Substitutions in an antibody Fv against a Thermococcus TIGR04140 family protein

The target, a TIGR04140 family protein from Thermococcus: MRKKLITAIPPDEVLKIKEISKAKVEIKIREVGLYFGMPRWMVVIDGSDEEVEKFMGVLMRSRAGG

The starting Fv: VH: EVQLVQSGAEVKKPGSSVKVSCKASGGSTSNVAYSWVRQAPGQGLEWMGGILVRVDMANYAQKFQGRVTITADESTSTAYMELSSLRSEDTAVYYCARLSETPKTMTISWGQGTLVTVSS VL: NFMLTQPHSVSESPGKTVTISCTRSSGSFGKFGAYWYQQRPGSAPTTVIYRNDKRASGVPDRFSGSIDSSSNSASLTISGLKTEDEADYYCQSYDVFDGTEVFGGGTKLTVL

Backbone model:
């Protein structure tokens, strides 16, 4: 599975989320400009369906404060 | 100043699709996004989705996920919104809004609106 | 996601000051999170305030925006009310994670 998303979460935090999740995924991140005043990044996540879902689960919970 | 001109009003049958265009003239070409917002008769503004033009990445409100497609053509400065499987509840004025911004300033321009009427 | 709550209507006399509130149900507005739009009857919306408190080009300085962190609310304040200010006003914000946008229900301002 390859999943793409755009987020305001900075690259170093996305990589910390990968470490916490222990998901076996490849992650590529690039800056895509401003959106409503904040820098945005495109995050591309590659792996098996199970591993991508594992990463996405931790990512979604990590934003729970916002 | 940026002017946004949308395509003309449409009358559609239930189950069909509509594609609305939004052409920008003038304005900065860096860091551009478009949002699509609709307004049913007598109701408020409802966000449908938006697109970051440079990277051709769209996002959609959950309510419209699977029925709406938003695209942009950077070479013609035109954004598009296509809504499929139309029902009477989709009768609304559809607006585009164009965002152009730097760290210090932002311009948000609105199109004139496109009335889409869905009736049998 | 979150909701933005506005009063359904407000009214005030010409020359007076009115404040329209916009309360966010969860998460904060943050540094750049609140936006305000004016819609006169029969017309498209126009931008009044962007990034909490900045006036769009051509907007008179009698329009101002503010954030109150303690109540998690944004406010649009219009001083020196004119009859031409009679319109619907919408606040808007976004989800920082996915960039989805949320509009308030709108406030009808009557100047009488």
């Amino acid at each position: 599975m390859r999943k793409k998303l755009i987020t305001a979460i900075p690259p170093d935090e996305v990589l910390k989320i990968k470490e916490i999740s222990k998901a076996k995924v490849e992650i590529k991140i690039r800056e895509v400009g401003l959106y409503f005043g904040m820098p945005r990044w495109m995050v591309v996540i590659d792996g098996s369906d199970e591993e991508v879902e594992k990463f996405m689960g931790v990512l979604m919970r990590s934003r729970a404060g916002g | 100043e940026v002017q946004l001109v949308q395509s003309g009003a449409e009358v559609k049958k239930p189950g069909s699709s509509v594609k609305v265009s939004c052409k920008a003239s003038g304005g900065s070409t860096s860091n551009v996004a478009y949002s699509w917002v609709r307004q049913a008769p007598g109701q408020g503004l409802e966000w449908m989705g938006g697109i970051l033009v440079r990277v051709d990445m769209a996002n959609y409100a959950q309510k419209f996920q699977g029925r709406v497609t938003i695209t942009a053509d950077e070479s013609t400065s035109t954004a598009y919104m296509e809504l499929s499987s139309l029902r009477s509840e989709d009768t609304a004025v559809y607006y585009c809004a164009r965002l152009s911004e730097t760290p210090k300033t932002m311009t948000i321009s609105w199109g004139q609106g496109t009335l889409v009427t869905v009736s049998s | 996601n979150f909701m933005l709550t506005q009063p359904h209507s407000v009214s005030e006399s010409p020359g007076k000051t009115v404040t329209i509130s916009c309360t966010r149900s969860s998460g904060s507005f943050g540094k750049f999170g609140a936006y305000w739009y004016q819609q006169r009857p029969g017309s498209a919306p126009t931008t009044v305030i962007y990034r909490n408190d900045k006036r769009a080009s051509g907007v008179p300085d009698r329009f101002s925006g503010s954030i109150d962190s303690s109540s998690n609310s944004a406010s649009l304040t219009i001083s020196g009310l004119k009859t031409e200010d009679e319109a619907d006003y919408y606040c808007q914000s976004y989800d920082v994670f996915d960039g989805t946008e949320v509009f308030g229900g709108g406030t009808k301002l009557t100047v009488l």

The site centers on a target strand running through L34 and Y35 into a loop at F36 and G37. VH covers that strand and neighboring I6, both chains surround F36, and VL reaches across to target I9, the helical L59 and M60, and R63. Binder residues are labeled VH or VL, and numbering is sequential along each chain. All structures and binding changes here are computed predictions rather than lab measurements.

The first mutant, VH E101L, has lower predicted affinity than the starting design. This CDR-H3 glutamate lies against target L34, Y35 and F36 and hydrogen bonds to the backbone of F36 and G37. Leucine's side chain cannot accept such bonds, a plausible cause, although the mutant has no reliably modelled pose to check.

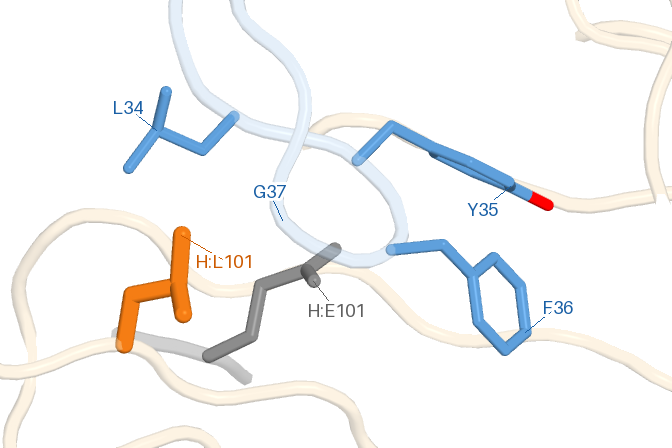
VH E101L beside target L34, Y35, F36 and G37, with the old side chain gray, the new one orange and target residues blue. These views use one predicted model apiece and draw its polar contacts as dashes; the text follows the consensus of the predictions, so the two can differ.

With VL D98G, the complex is predicted to hold about as well as before. The CDR-L3 aspartate only grazes target I6, and glycine makes no consistent contact in this mutant. New contacts from VL F32 to target M38 and VL F97 to target A64 bring no clear benefit, so the start remains the running best.

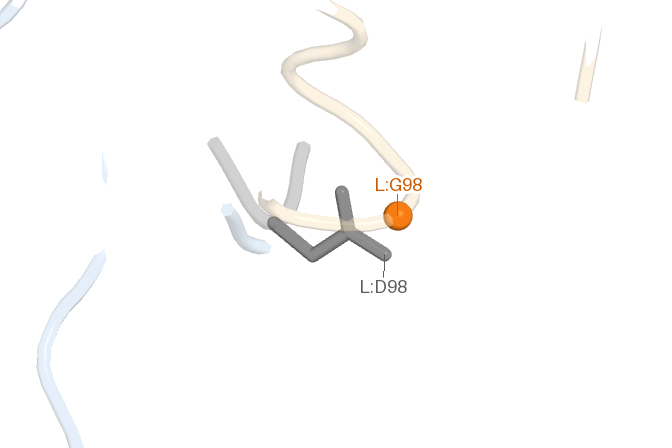
VL D98G, with the old binder superimposed on the new pose and no target residue near enough to draw.

Carrying VH N31S, the modelled complex appears about as stable as the running best. The CDR-H1 asparagine touches target G33 and L34 and hydrogen bonds to the L34 backbone. Serine keeps only the packing against L34, suggesting that this particular bond contributes little.

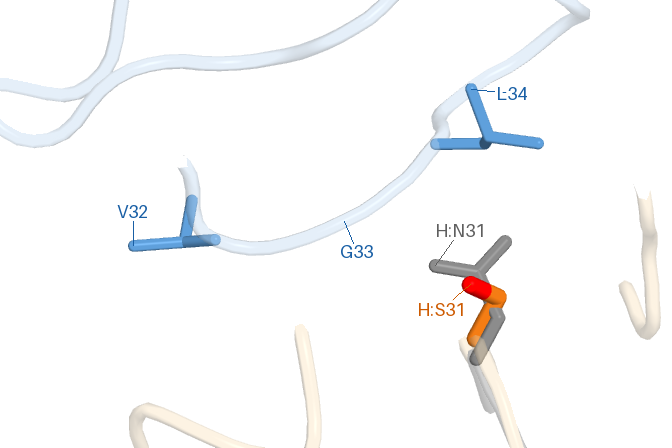
VH N31S beside target V32, G33 and L34.

VH P103N is predicted to make the Fv a weaker binder. The CDR-H3 proline rests against target L34, while the asparagine mutant cannot be placed with confidence. Proline offers both a nonpolar surface and a constrained backbone, and losing either could matter.

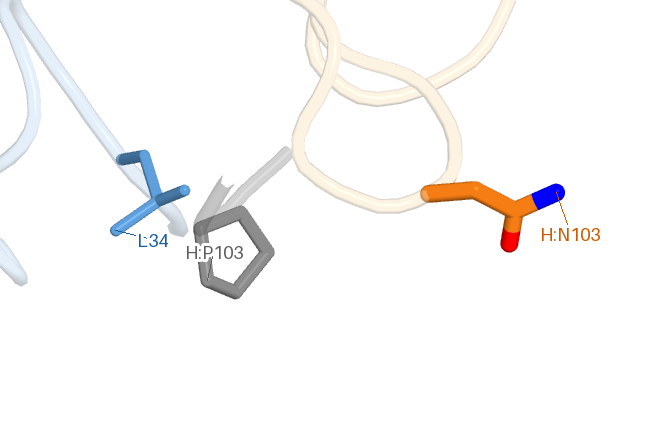
VH P103N near target L34, with the mutant superimposed on the earlier design's pose.

If you make VH E101I, predicted binding goes down. No dependable pose emerges, but isoleucine shares leucine's inability to replace the glutamate's hydrogen bonds to target F36 and G37. Hydrophobic neighbors apparently do not make this a place for a hydrophobic side chain.

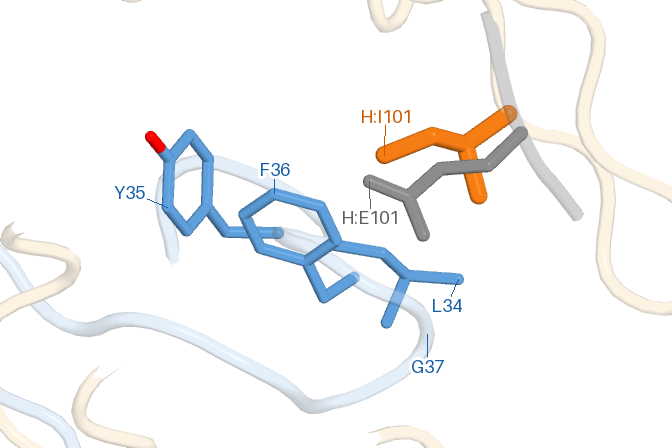
VH E101I beside target L34, Y35, F36 and G37.

VL Y35W weakens predicted affinity. This CDR-L1 tyrosine is one of several side chains enclosing target F36. The larger indole may crowd that space, though the mutant's pose is too uncertain to tell.

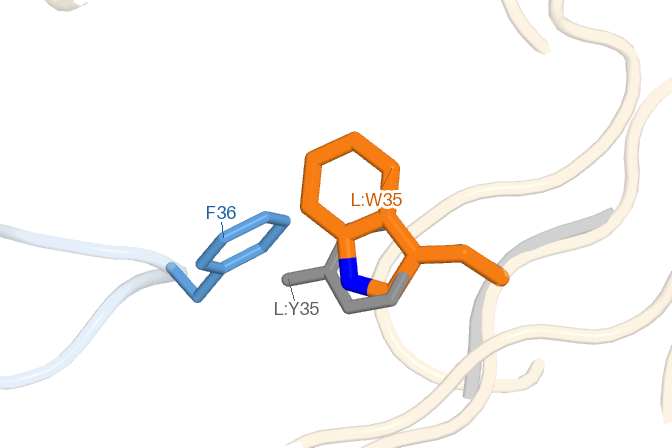
VL Y35W near target F36, with the mutant superimposed on the earlier design's pose.

The mutant combining VH M57F and VL G99P has higher predicted affinity than the running best. In CDR-H2, phenylalanine keeps methionine's contacts with target K4, I6 and M42 and adds L5. In CDR-L3, glycine only brushes target Y35 and R40, whereas proline sits against I6 and Y35 and hydrogen bonds to Y35 through its backbone. The VL D95 backbone also gains a bond to target R40. A broad ring covering the strand and a stiffer loop could both help, but neither substitution is tested alone. Both carry forward.

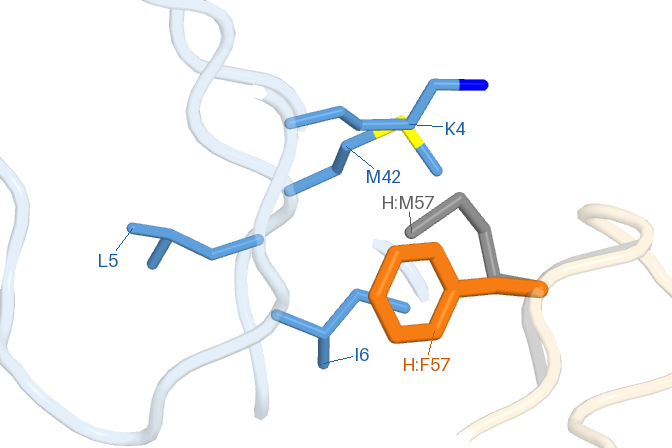
VH M57F beside target K4, L5, I6 and M42.

Owing to VL E101R, the complex is expected to weaken. Like the CDR-L3 glutamate it replaces, arginine hydrogen bonds to target Y35 and touches F36. Elsewhere, VH V55 gains a contact with target R30 and VL Y94 a bond to the target F36 backbone, while VH N31, VL Q92 and VL Y94 lose packing against target L34, F36 and M38, respectively. The longer, oppositely charged side chain may unsettle the surrounding fit.

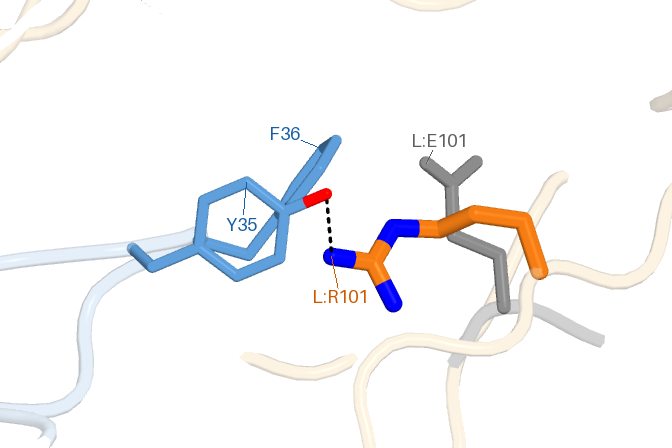
VL E101R beside target Y35 and F36.

Carrying VL Y94V, the modelled complex appears more stable than the running best. Tyrosine touches target F36 and M38, and valine keeps only F36. Further along CDR-L3, VL V96 now meets target A8, and VL F97 trades its contacts with target A8 and I9 for L59 and M60. VL F32 loses target G37. The smaller side chain may let the loop settle against the nonpolar patch on the helix. Valine is kept.

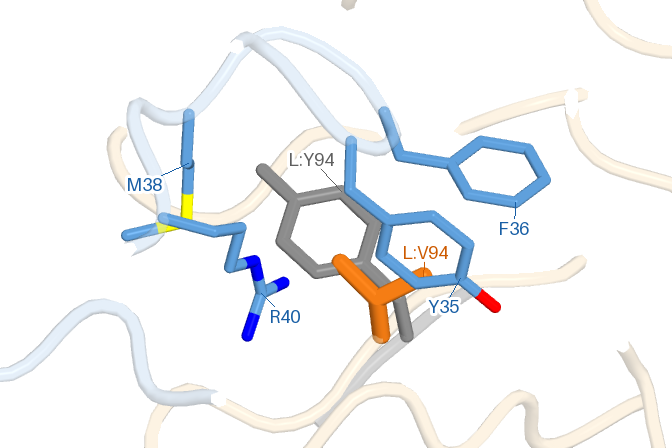
VL Y94V beside target Y35, F36, M38 and R40.

VL G27L is predicted to leave the Fv about equally good at binding. The CDR-L1 glycine scarcely reaches target G65, while leucine touches G66, and VL V96 adds contacts with target I9 and R63. The target's terminal glycines are probably mobile and give leucine little to bury against. The running best is unchanged.

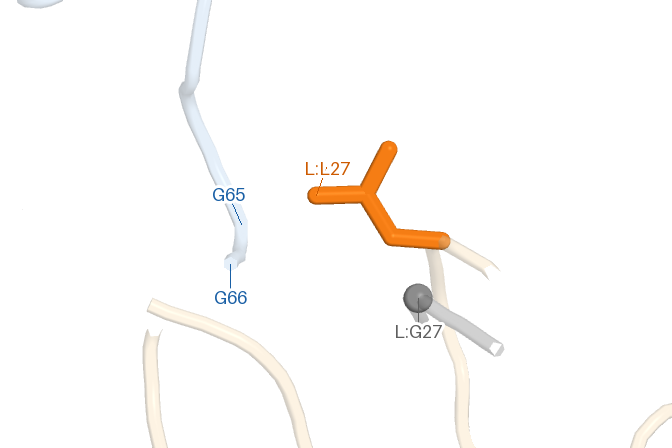
VL G27L beside target G65 and G66.

If you make VL D98G in the current running best, predicted binding goes up sharply. Aspartate only skims target I6 and R40, whereas glycine forms a backbone-to-backbone hydrogen bond with I6. VH F57, VL K31 and VL V96 gain packing against target K4, M38 and I9, respectively, although VL P99 loses target I6 and VL E101 its bond to target Y35. The same substitution is neutral in the starting design, so context matters: perhaps glycine's backbone freedom pays off only with VL P99 and V94 nearby. This mutant becomes the running best.

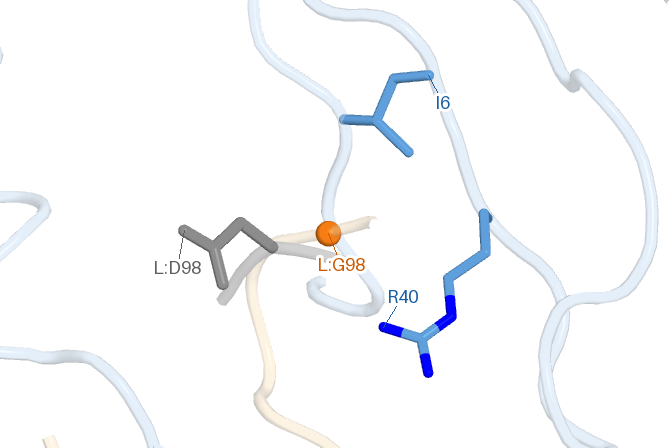
VL D98G beside target I6 and R40.

VH T105R leaves predicted affinity essentially as is. Although the position lies in CDR-H3, neither threonine nor arginine holds a contact with the target, so the added charge seems to have no partner. Threonine stays.

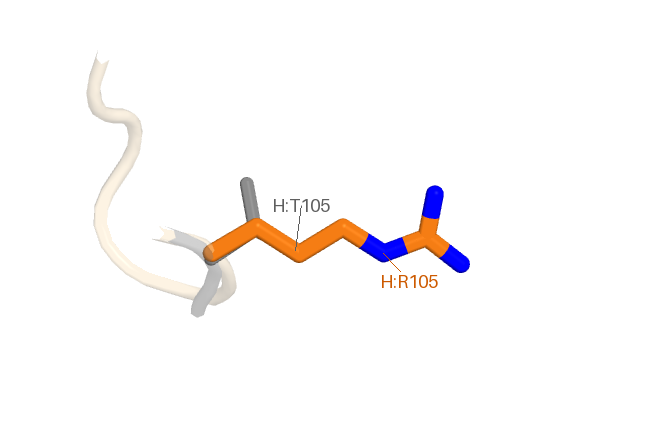
VH T105R, with no target residue near enough to draw.

The mutant pairing VH R54V with VL Y35L has lower predicted affinity than the running best. The CDR-H2 arginine lies against target V32 and hydrogen bonds to its backbone, while valine hardly reaches it. VL Y35 by now hydrogen bonds to the target F36 backbone, and leucine keeps the packing without that bond. Either loss could explain the drop, and this mutant cannot separate them.

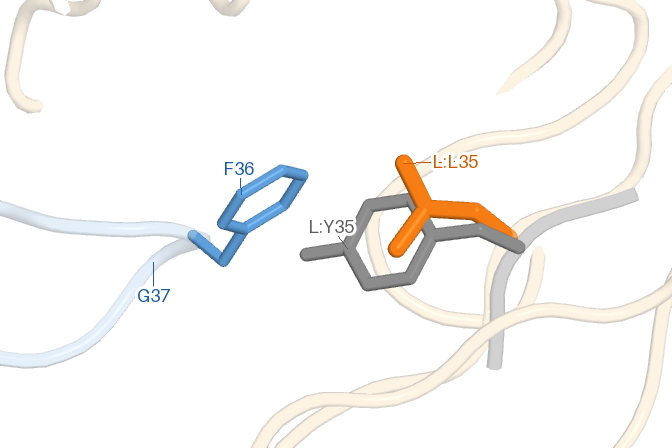
VL Y35L beside target F36 and G37.

VL S26L is expected to leave the Fv binding about as well as the running best. Neither residue makes a lasting target contact from this CDR-L1 position, so the extra nonpolar surface presumably goes unused. It is not carried forward.

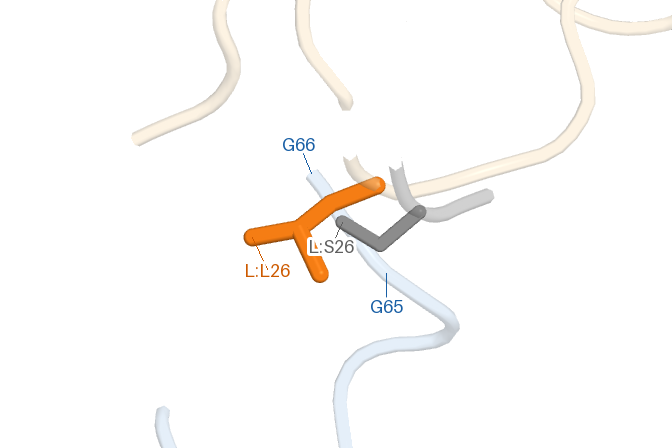
VL S26L with target G65 and G66.

With VL D95T, the complex is predicted to stay about as strong as before. Threonine gives up the CDR-L3 aspartate's salt bridge to target R63 but keeps the bond from its own backbone to target R40. Both it and VL F32 pick up target G66. Either the salt bridge is worth little or the new contacts offset it, and aspartate stays.

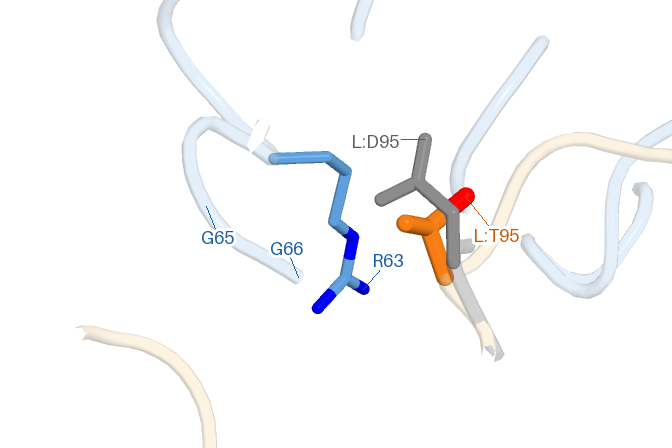
VL D95T beside target R63, G65 and G66.

Carrying VL G98Y, the modelled complex appears far less stable than the running best. Tyrosine retains the backbone bond to target I6 and adds packing against I6 and Y35. VL E101 regains its hydrogen bond to target Y35, while the VL T100 backbone loses its own. These contacts alone do not explain so large a drop. Since aspartate also does far worse than glycine in this setting, the loop probably needs a shape that a side chain strains.

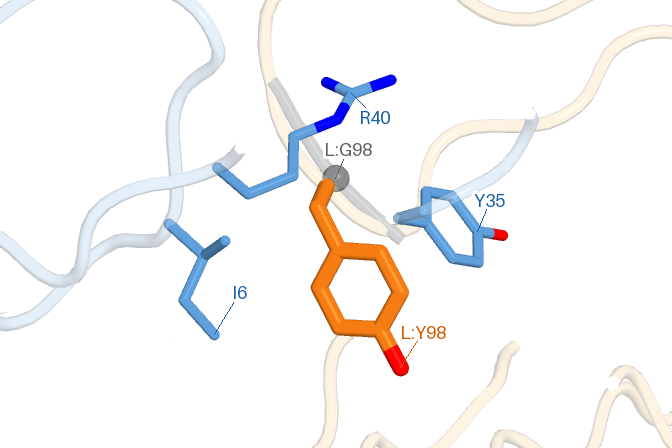
VL G98Y beside target I6, Y35 and R40.

VH E101W is predicted to make the Fv bind less tightly. Tryptophan touches only target L34, losing the packing against Y35 and F36 and the bonds to the F36 and G37 backbone. VH N31 also loses its bond to target L34, and VH P103 its packing there. Together with the leucine and isoleucine mutants, this suggests that the carboxylate anchors the target loop.

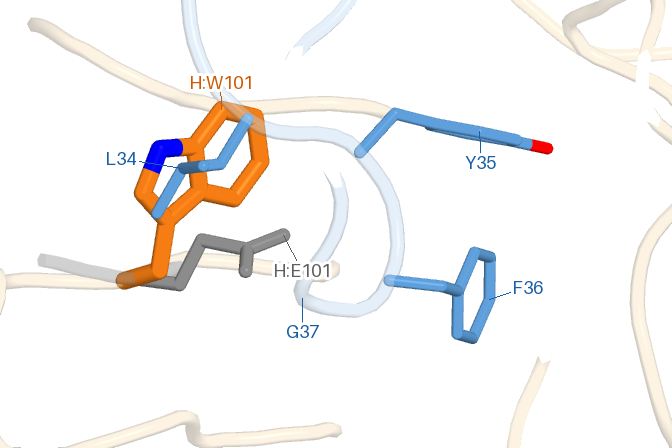
VH E101W beside target L34, Y35, F36 and G37.

VL D95S leaves predicted affinity about where it is. The backbone bond to target R40 again survives while the salt bridge to R63 goes. Serine hydrogen bonds to the target G66 backbone, and VL S26 and G27 engage target G65, with no net gain. As with threonine, the backbone seems more important here than the charge, and the substitution is not kept.

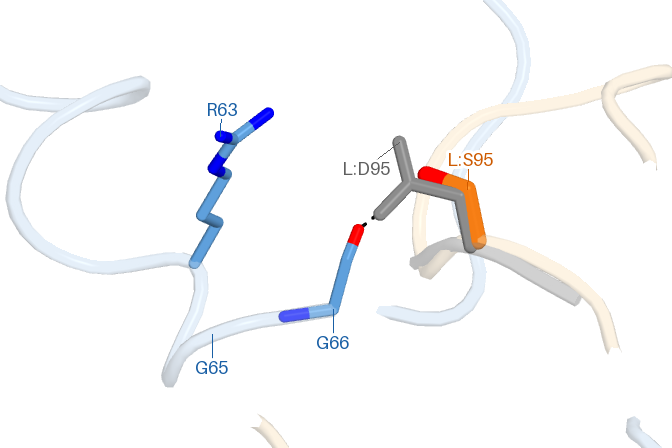
VL D95S beside target R63, G65 and G66.

The best design overall carries VH M57F with VL Y94V, D98G and G99P. It is predicted to bind far better than the start, and its interface is modelled with confidence.

Its sequence: VH: EVQLVQSGAEVKKPGSSVKVSCKASGGSTSNVAYSWVRQAPGQGLEWMGGILVRVDFANYAQKFQGRVTITADESTSTAYMELSSLRSEDTAVYYCARLSETPKTMTISWGQGTLVTVSS VL: NFMLTQPHSVSESPGKTVTISCTRSSGSFGKFGAYWYQQRPGSAPTTVIYRNDKRASGVPDRFSGSIDSSSNSASLTISGLKTEDEADYYCQSVDVFGPTEVFGGGTKLTVL

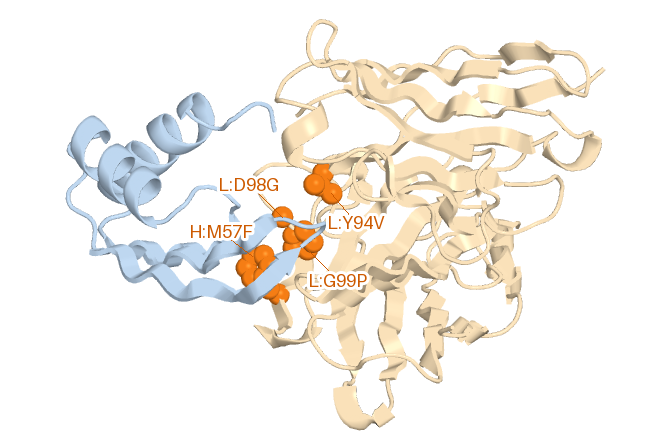
The whole final complex, with the target pale blue, the binder pale orange and side chains that differ from the start as orange spheres.

Against this target, the predictions favor a binder that encloses the Y35 and F36 rings while hydrogen bonding to the nearby backbone. Nonpolar VH A33, L52, L99 and M106 and VL V94 supply much of the packing. They also favor keeping glutamate at VH 101 and VL 101, proline at VH 103 and tyrosine at VL 35. Arginine at VH 54 may help too, though it is only tested in a pair.

Around target K4 to I9, the predictions favor aromatic VH F57 together with a CDR-L3 that has compact V94, glycine at 98 and proline at 99. That loop bonds to the target I6 backbone and sets VL F97 against target L59 and M60. VH 31 and 105 and VL 26, 27 and 95 tolerate the substitutions tried, and extra contacts with the target's terminal glycines bring no clear predicted gain. The things to avoid are hydrophobic replacements at VH 101, asparagine at VH 103, arginine at VL 101, and added bulk at VL 35 or VL 98.